Side-chain substitutions in a nanobody against a Francisella ABM domain-containing protein

A helix lying beside a β-strand presents a binder with mixed chemistry: hydrocarbon side chains to cover, backbone groups to pair with, and charges that are costly to remove from water. This is the problem posed by the site considered here, on an ABM domain-containing protein from Francisella. All structures and outcomes are computed rather than measured, so each judgement of binding is a prediction from a modelled interface.

Target sequence: MSEKIIVFVRLDSKNGRNSELYELAKKLIEPINSELGCIHYELGCNKDGTVFEVITFTDENSHKVHMDSKHVQNFLAEIKDLDVEIEIEKFKACT

Starting nanobody: QVQLVESGGGVVQAGGSLRLSCAASGSFFSIIQMAWYRQAPGNVRRLVAAISAGGSNTNYEDSVRGRFTISRDNAENTVSLQMNSLKPEDTAIYYCNVFVFREETGIMRNSWGQGTQVTVSS

Predicted starting complex, target first:
Amino acid sequence: MSEKIIVFVRLDSKNGRNSELYELAKKLIEPINSELGCIHYELGCNKDGTVFEVITFTDENSHKVHMDSKHVQNFLAEIKDLDVEIEIEKFKACT
Amino acid sequence: QVQLVESGGGVVQAGGSLRLSCAASGSFFSIIQMAWYRQAPGNVRRLVAAISAGGSNTNYEDSVRGRFTISRDNAENTVSLQMNSLKPEDTAIYYCNVFVFREETGIMRNSWGQGTQVTVSS
Repeated sequence: MSEKIIVFVRLDSKNGRNSELYELAKKLIEPINSELGCIHYELGCNKDGTVFEVITFTDENSHKVHMDSKHVQNFLAEIKDLDVEIEIEKFKACT
Repeated sequence: QVQLVESGGGVVQAGGSLRLSCAASGSFFSIIQMAWYRQAPGNVRRLVAAISAGGSNTNYEDSVRGRFTISRDNAENTVSLQMNSLKPEDTAIYYCNVFVFREETGIMRNSWGQGTQVTVSS
């Protein structure tokens, strides 16, 4: 039995195009929330325009399916000229 | 640090074929996506084809669909682009691009190859 996985994602355009990045990330809201293994998804940004995501998955396999999904793969292709650094941190339930 | 080595470019007559290859090397990364882009003179660089890490998702620019096939070799961390029925408008510099994840830092970023010239004569 796999434990829930909470993923925190920080995305930052190193060439100053965070507004464009955020607009592209908004396209992920509907398809991510439609993933069977997605429990919760939040997208936001801070005052500097840095983009943040918090995603809760049912298990580690659901996170892998998310990363290999068509909508995530299309997003990665769309942001390649935005010089995006993506920081990913995963959390498991503490026992 | 991912290093990309592209090969397979050259000059070919219209209607001909070429196969591009890109090998990714370096330490302690996992590949999330491999892709080919192209840039014709005076134009922006545009996606030609992309393939996911598992190989289950491919994406093609409309103008190459049915003529080009992207594939990857997991054992060699290599992505290839088979280009058939080449047209003069396919003339461009072709760039390999990979998105990688490094567990040590938790960072995901893409890297570009140096490019390989493809020239299709009429």

Numbering is sequential along each chain and follows no antibody scheme. Each candidate is made from, and compared with, the best design so far, called the template. Substitutions are always in the binder.

The first candidate combines I51Y, N59Q and I107E. In CDR2, I51 and N59 only graze target Q73 and N74, while I107 in CDR3 rests against target E85 and E87. It ranks far worse. No reliable pose emerges, but placing a glutamate beside those acidic residues plausibly causes repulsion.

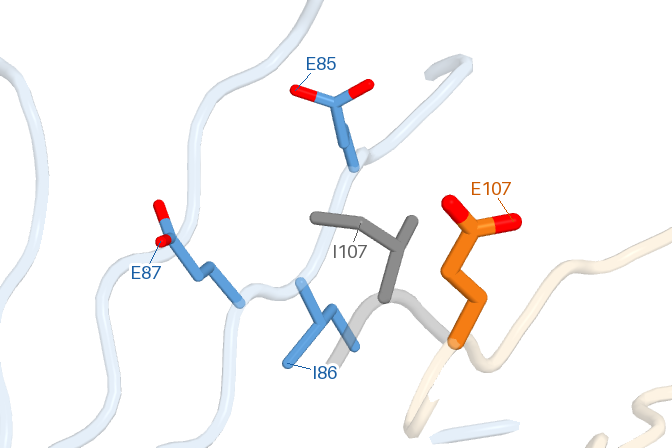
I107E overlaid on the template pose near target E85, I86 and E87, with the old side chain gray, the new one orange and target residues blue. In every panel, a dashed line is a polar contact in that particular model; a bond that most other predictions lack is treated as absent in the text.

I107K changes the same isoleucine, together with N110V, which replaces an asparagine hydrogen-bonded to the backbone of target K80. This candidate also ranks far worse. K107 forms salt bridges with target E85 and E87, while V110 touches K80 without the hydrogen bond. That loss may outweigh the exposed charge pairs, although the two effects cannot be separated.

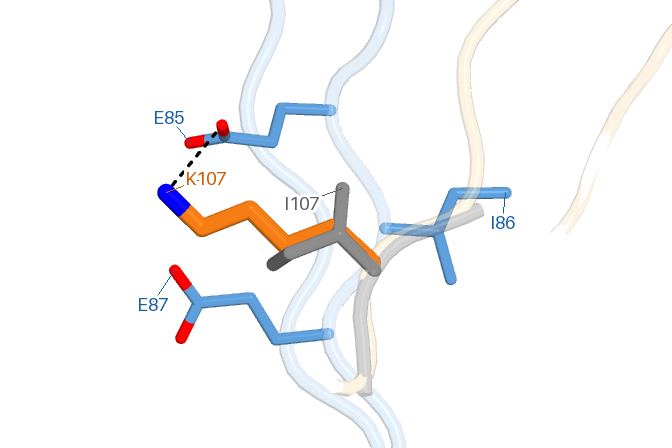
I107K beside target E85, I86 and E87.

In CDR1, Q33M is paired with A35D. Q33 hydrogen-bonds to the backbone and side chain of target Q73, and A35 has no consistent partner. The pair ranks worse. M33 lies against target Q73, L76 and A77, and D35 forms a salt bridge with K80. These gains apparently fail to repay the loss of glutamine's hydrogen bonds and of the bond from binder Y37 to the target A77 backbone.

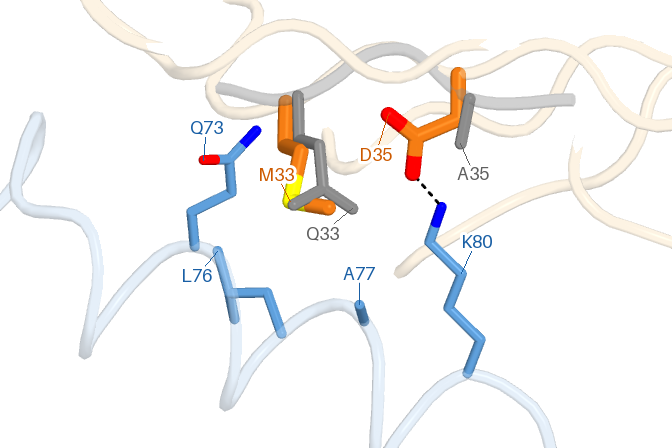
Q33M and A35D with target Q73, L76, A77 and K80.

The next candidate carries S56T, F99V and F101L. S56 hydrogen-bonds to target D68, F99 covers target L76 and I79, and F101 meets target I88. It ranks worse than the template. T56 keeps its hydrogen bond, but V99 and L101 scarcely reach the target, suggesting that the smaller side chains leave the hydrophobic surface poorly covered.

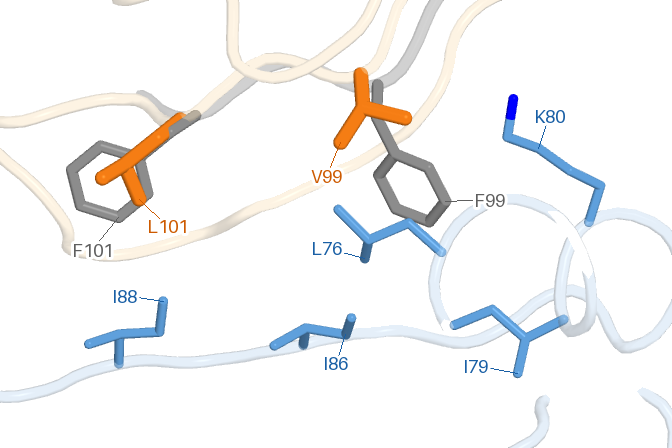
F99V and F101L with target L76, I79 and I88.

S52F and M108R alter separate loops. S52 hydrogen-bonds to target D68 and touches Q73, while M108 nestles among target M67, L76, I86 and I88 and pairs its backbone with that of I86. The result ranks far worse. The complex cannot be modelled with confidence. Burying a charge in methionine's nonpolar niche is probably costly, and phenylalanine cannot supply serine's hydrogen bond.

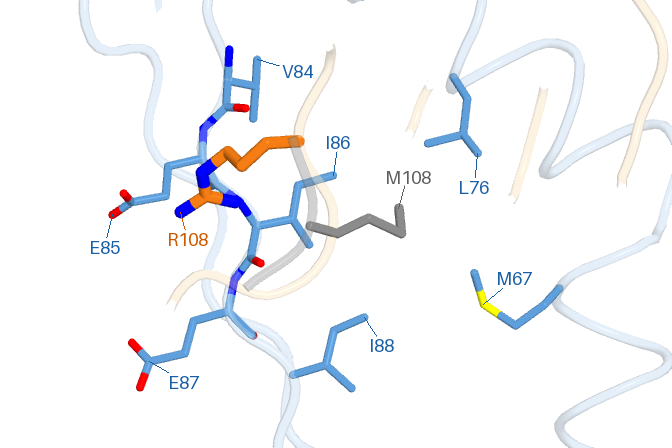
M108R overlaid on the template pose among target M67, L76, I86 and I88.

N97K, F99Y and N110Y all fall in CDR3, where N97 brushes target K80, F99 contacts L76 and I79, and N110 bonds to the K80 backbone. Together they rank far worse. The new contacts are uncertain, but a lysine near target K80 and the removal of the N110 amide are both possible liabilities.

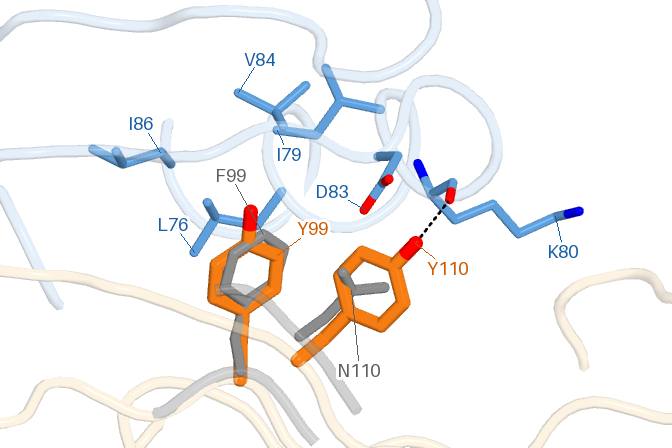
F99Y and N110Y with target L76, I79, K80 and D83.

Another candidate joins N97R, at the edge of target K80, to G106N, at a glycine whose backbone pairs with that of target I88. It too ranks far worse. With no dependable pose, contacts cannot explain the result, though repulsion between R97 and target K80 is conceivable.

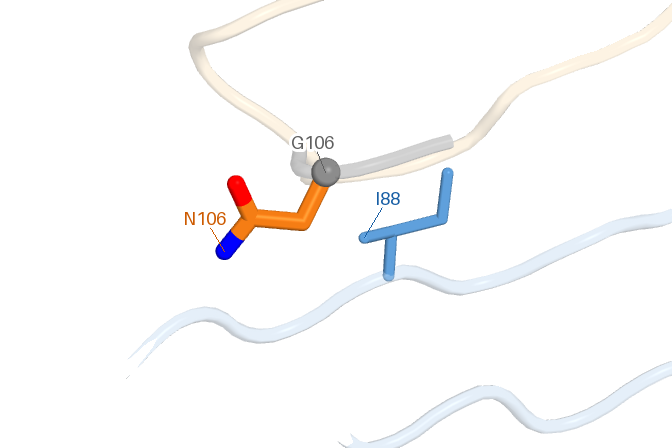
G106N beside target I88.

N97L comes with R109M. N97 makes only light contact with target K80, whereas R109 forms salt bridges with target D83 and E85. The candidate ranks worse. L97 remains marginal, and M109 merely skims target V84. The missing charge pairs are the likeliest cause, although binder Y37 and M108 also lose contacts.

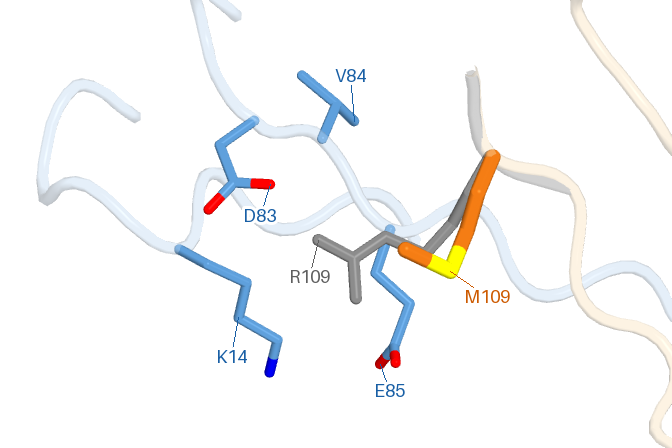
R109M with target D83, V84 and E85.

A35M, S52V and F99L replace an alanine with no regular contact, the serine bonded to target D68, and the ring over target L76 and I79. This combination ranks far worse. Its placement on the target is unresolved. Losing the hydroxyl, losing the ring or adding bulk at position 35 could each contribute.

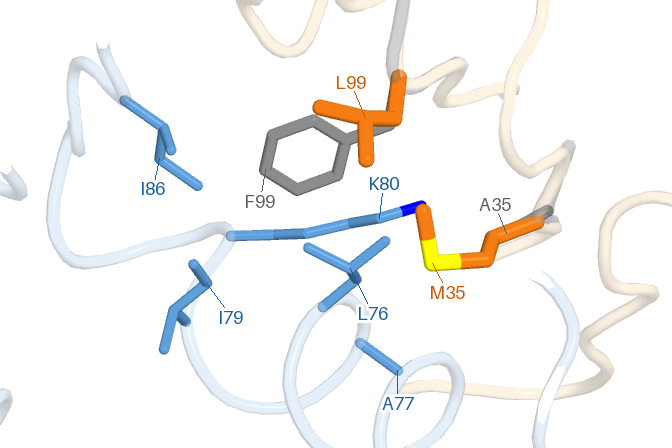
F99L and A35M overlaid on the template pose near target L76, A77, I79 and K80.

Q33W and S52Y put aromatic rings in place of the residues that hydrogen-bond to target Q73 and D68. The ranking is far worse, and no trustworthy pose is found. Such large groups may not fit where the binder closely approaches the helix.

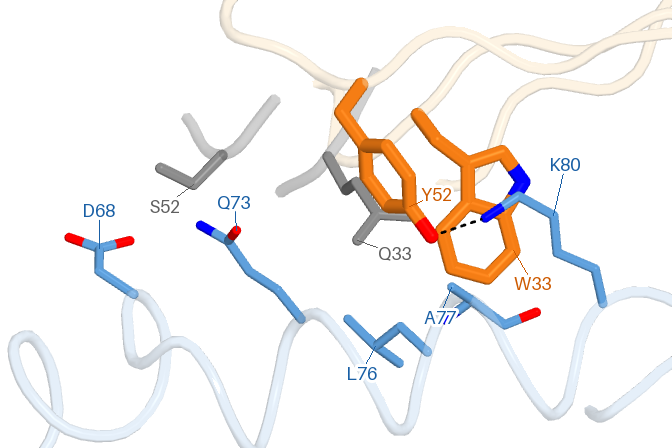
Q33W and S52Y with target D68, Q73, L76 and A77.

Q33N and S52R exchange those same partners of target Q73 and D68 for a shorter amide and a long cation. This pair likewise ranks far worse, with no well-defined complex. Polarity alone seems insufficient: asparagine may fall short of Q73, and arginine may be too long to use the nearby charge of D68.

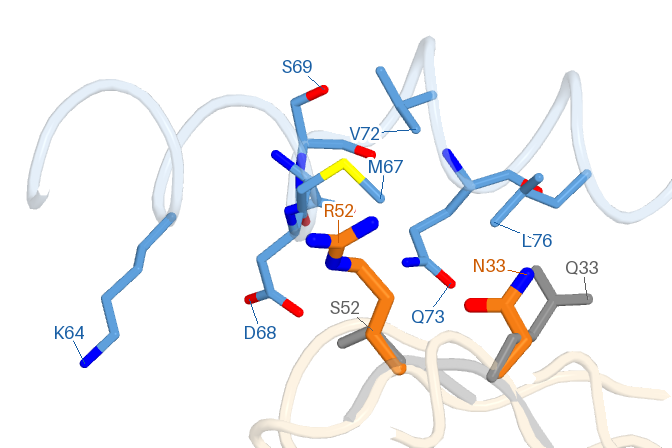
S52R and Q33N overlaid on the template pose near target D68, Q73 and L76.

G54S, S56N and N57T cluster in CDR2. G54 hardly contacts target D68, S56 hydrogen-bonds to its side chain, and N57 bonds to its backbone while leaning on target K70. The candidate ranks better and becomes the template, carrying all three substitutions forward. S54 and T57 now hydrogen-bond to the D68 side chain as N56 largely lets go. T57 also preserves the backbone bond and lies against target K70 and Q73. Fuller pairing of the carboxylate with small hydroxyl groups probably helps, though no single substitution can be credited.

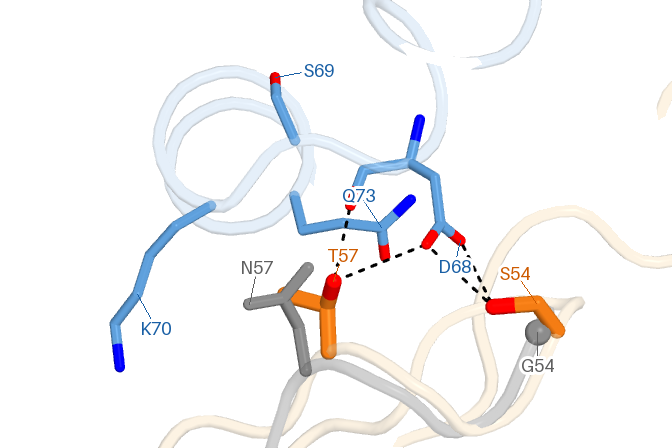
N57T and G54S with target D68, S69, K70 and Q73.

On this template, F99Y is combined with G106F. F99 here contacts target L76, I79, K80 and I86, and G106 pairs with the target I88 backbone. The candidate ranks far worse. Both new residues keep the old contacts, which therefore offer no explanation. One possibility is that the tyrosine hydroxyl is buried without a partner.

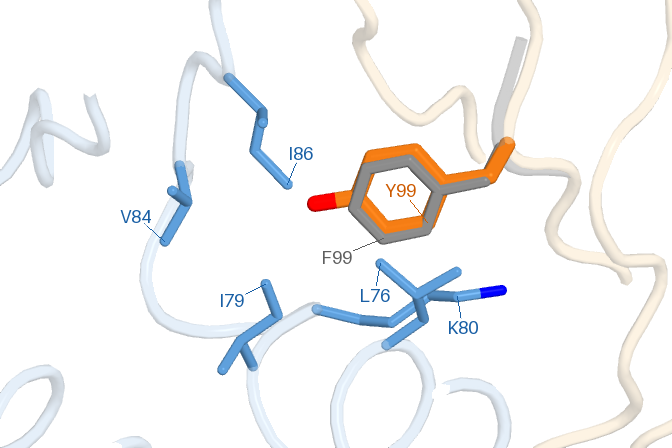
F99Y among target L76, I79, K80 and I86.

S52K and G106H replace the serine that engages target D68 and Q73 and the glycine paired with target I88. They rank far worse. H106 retains the backbone pairing, but K52 finds no stable partner, and binder Q33 and Y37 lose their hydrogen bonds to the helix. A long side chain at position 52 may push this face of the binder out of place.

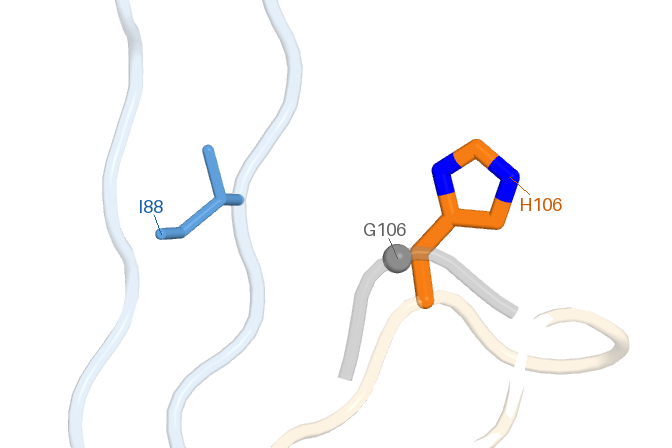
G106H beside target I88.

F99W and G106R change the ring lying on target L76, I79, K80 and I86 and, again, the glycine opposite target I88. This candidate ranks far better, and both substitutions enter the template. W99 stays against L76, I79 and I86 and adds a hydrogen bond to the L76 backbone. R106 keeps the strand pairing and reaches target E89 to form a salt bridge. Binder Q33 settles against target Q73 and L76, while it and N97 give up hydrogen bonds to K80. Each new side chain appears to add a polar partner while preserving its position's main role, but their shares of the gain are unknown.

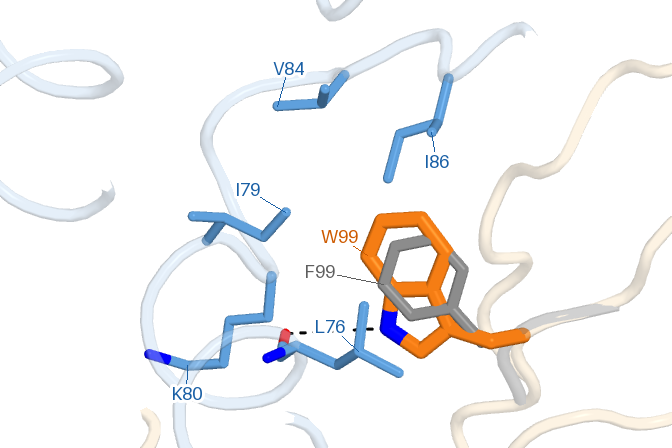
F99W among target L76, I79, K80 and I86.

S52I, S54D and R106Y then replace the serines bonded to target D68 and the arginine paired with target E89. The result ranks far worse. I52 touches D68 without a hydrogen bond, D54 makes no lasting contact, and Y106 keeps only the backbone pairing with target I88. Repulsion between D54 and target D68 probably compounds the loss of polar contacts.

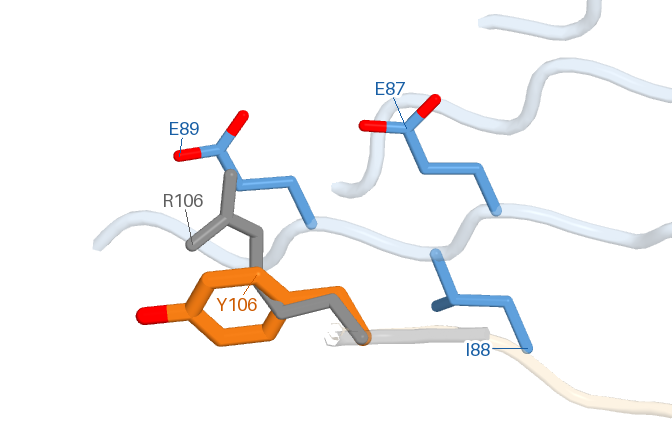
R106Y with target E87, I88 and E89.

Q33F is tested with T58Q. Q33 hydrogen-bonds to target Q73 and rests against it and L76, whereas T58 only grazes target K70. The candidate ranks far worse. F33 covers target Q73, L76 and A77 without hydrogen bonding, and binder S52 loses contact with Q73. Because Q58 stays peripheral, the missing amide at position 33 is the more likely cause.

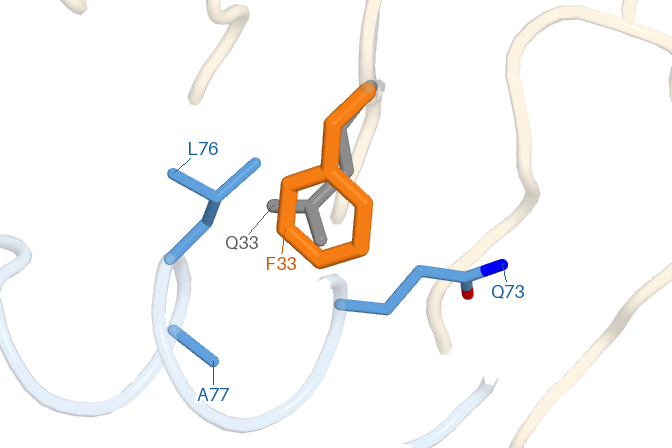
Q33F with target Q73, L76 and A77.

The best design overall carries G54S, S56N, N57T, F99W and G106R. It ranks far better than the starting nanobody, and its interface is predicted with confidence.

Final sequence: QVQLVESGGGVVQAGGSLRLSCAASGSFFSIIQMAWYRQAPGNVRRLVAAISASGNTTNYEDSVRGRFTISRDNAENTVSLQMNSLKPEDTAIYYCNVWVFREETRIMRNSWGQGTQVTVSS

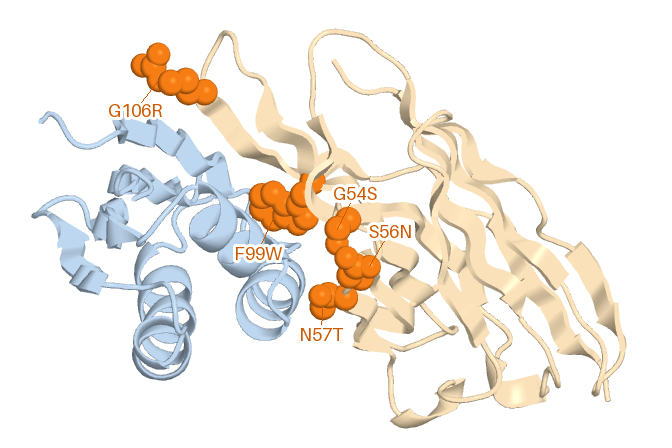
The whole final complex, with the target pale blue, the binder pale orange and side chains that differ from the start as orange spheres.

Along the target's helical side, the predictions favor closely fitted polar groups: small hydroxyl side chains at binder positions 52, 54 and 57 around target D68, glutamine at 33 for Q73, and asparagine at 110 for the K80 backbone. Between helix and strand they favor large hydrophobic residues, with binder W99, F101 and M108 covering target M67, L76, I79, I86 and I88, and the indole also donating a hydrogen bond. Along the strand they favor backbone pairing through binder positions 106 and 108, I107 against target E85 and E87, and arginines at 106 and 109 facing target E89 and D83.

The predictions disfavor candidates that enlarge S52, replace the amides at 33 or 110, shrink the rings at 99 and 101, put a charge at 108, or bring acidic groups close to the target's carboxylates. Tyrosine at 99 and substitutions at 97 also appear only in candidates that rank worse. Because every substitution is tested alongside others, these preferences are inferences. Their common thread is that new contacts seem to improve predicted binding when the central hydrogen bonds and hydrophobic cover are kept.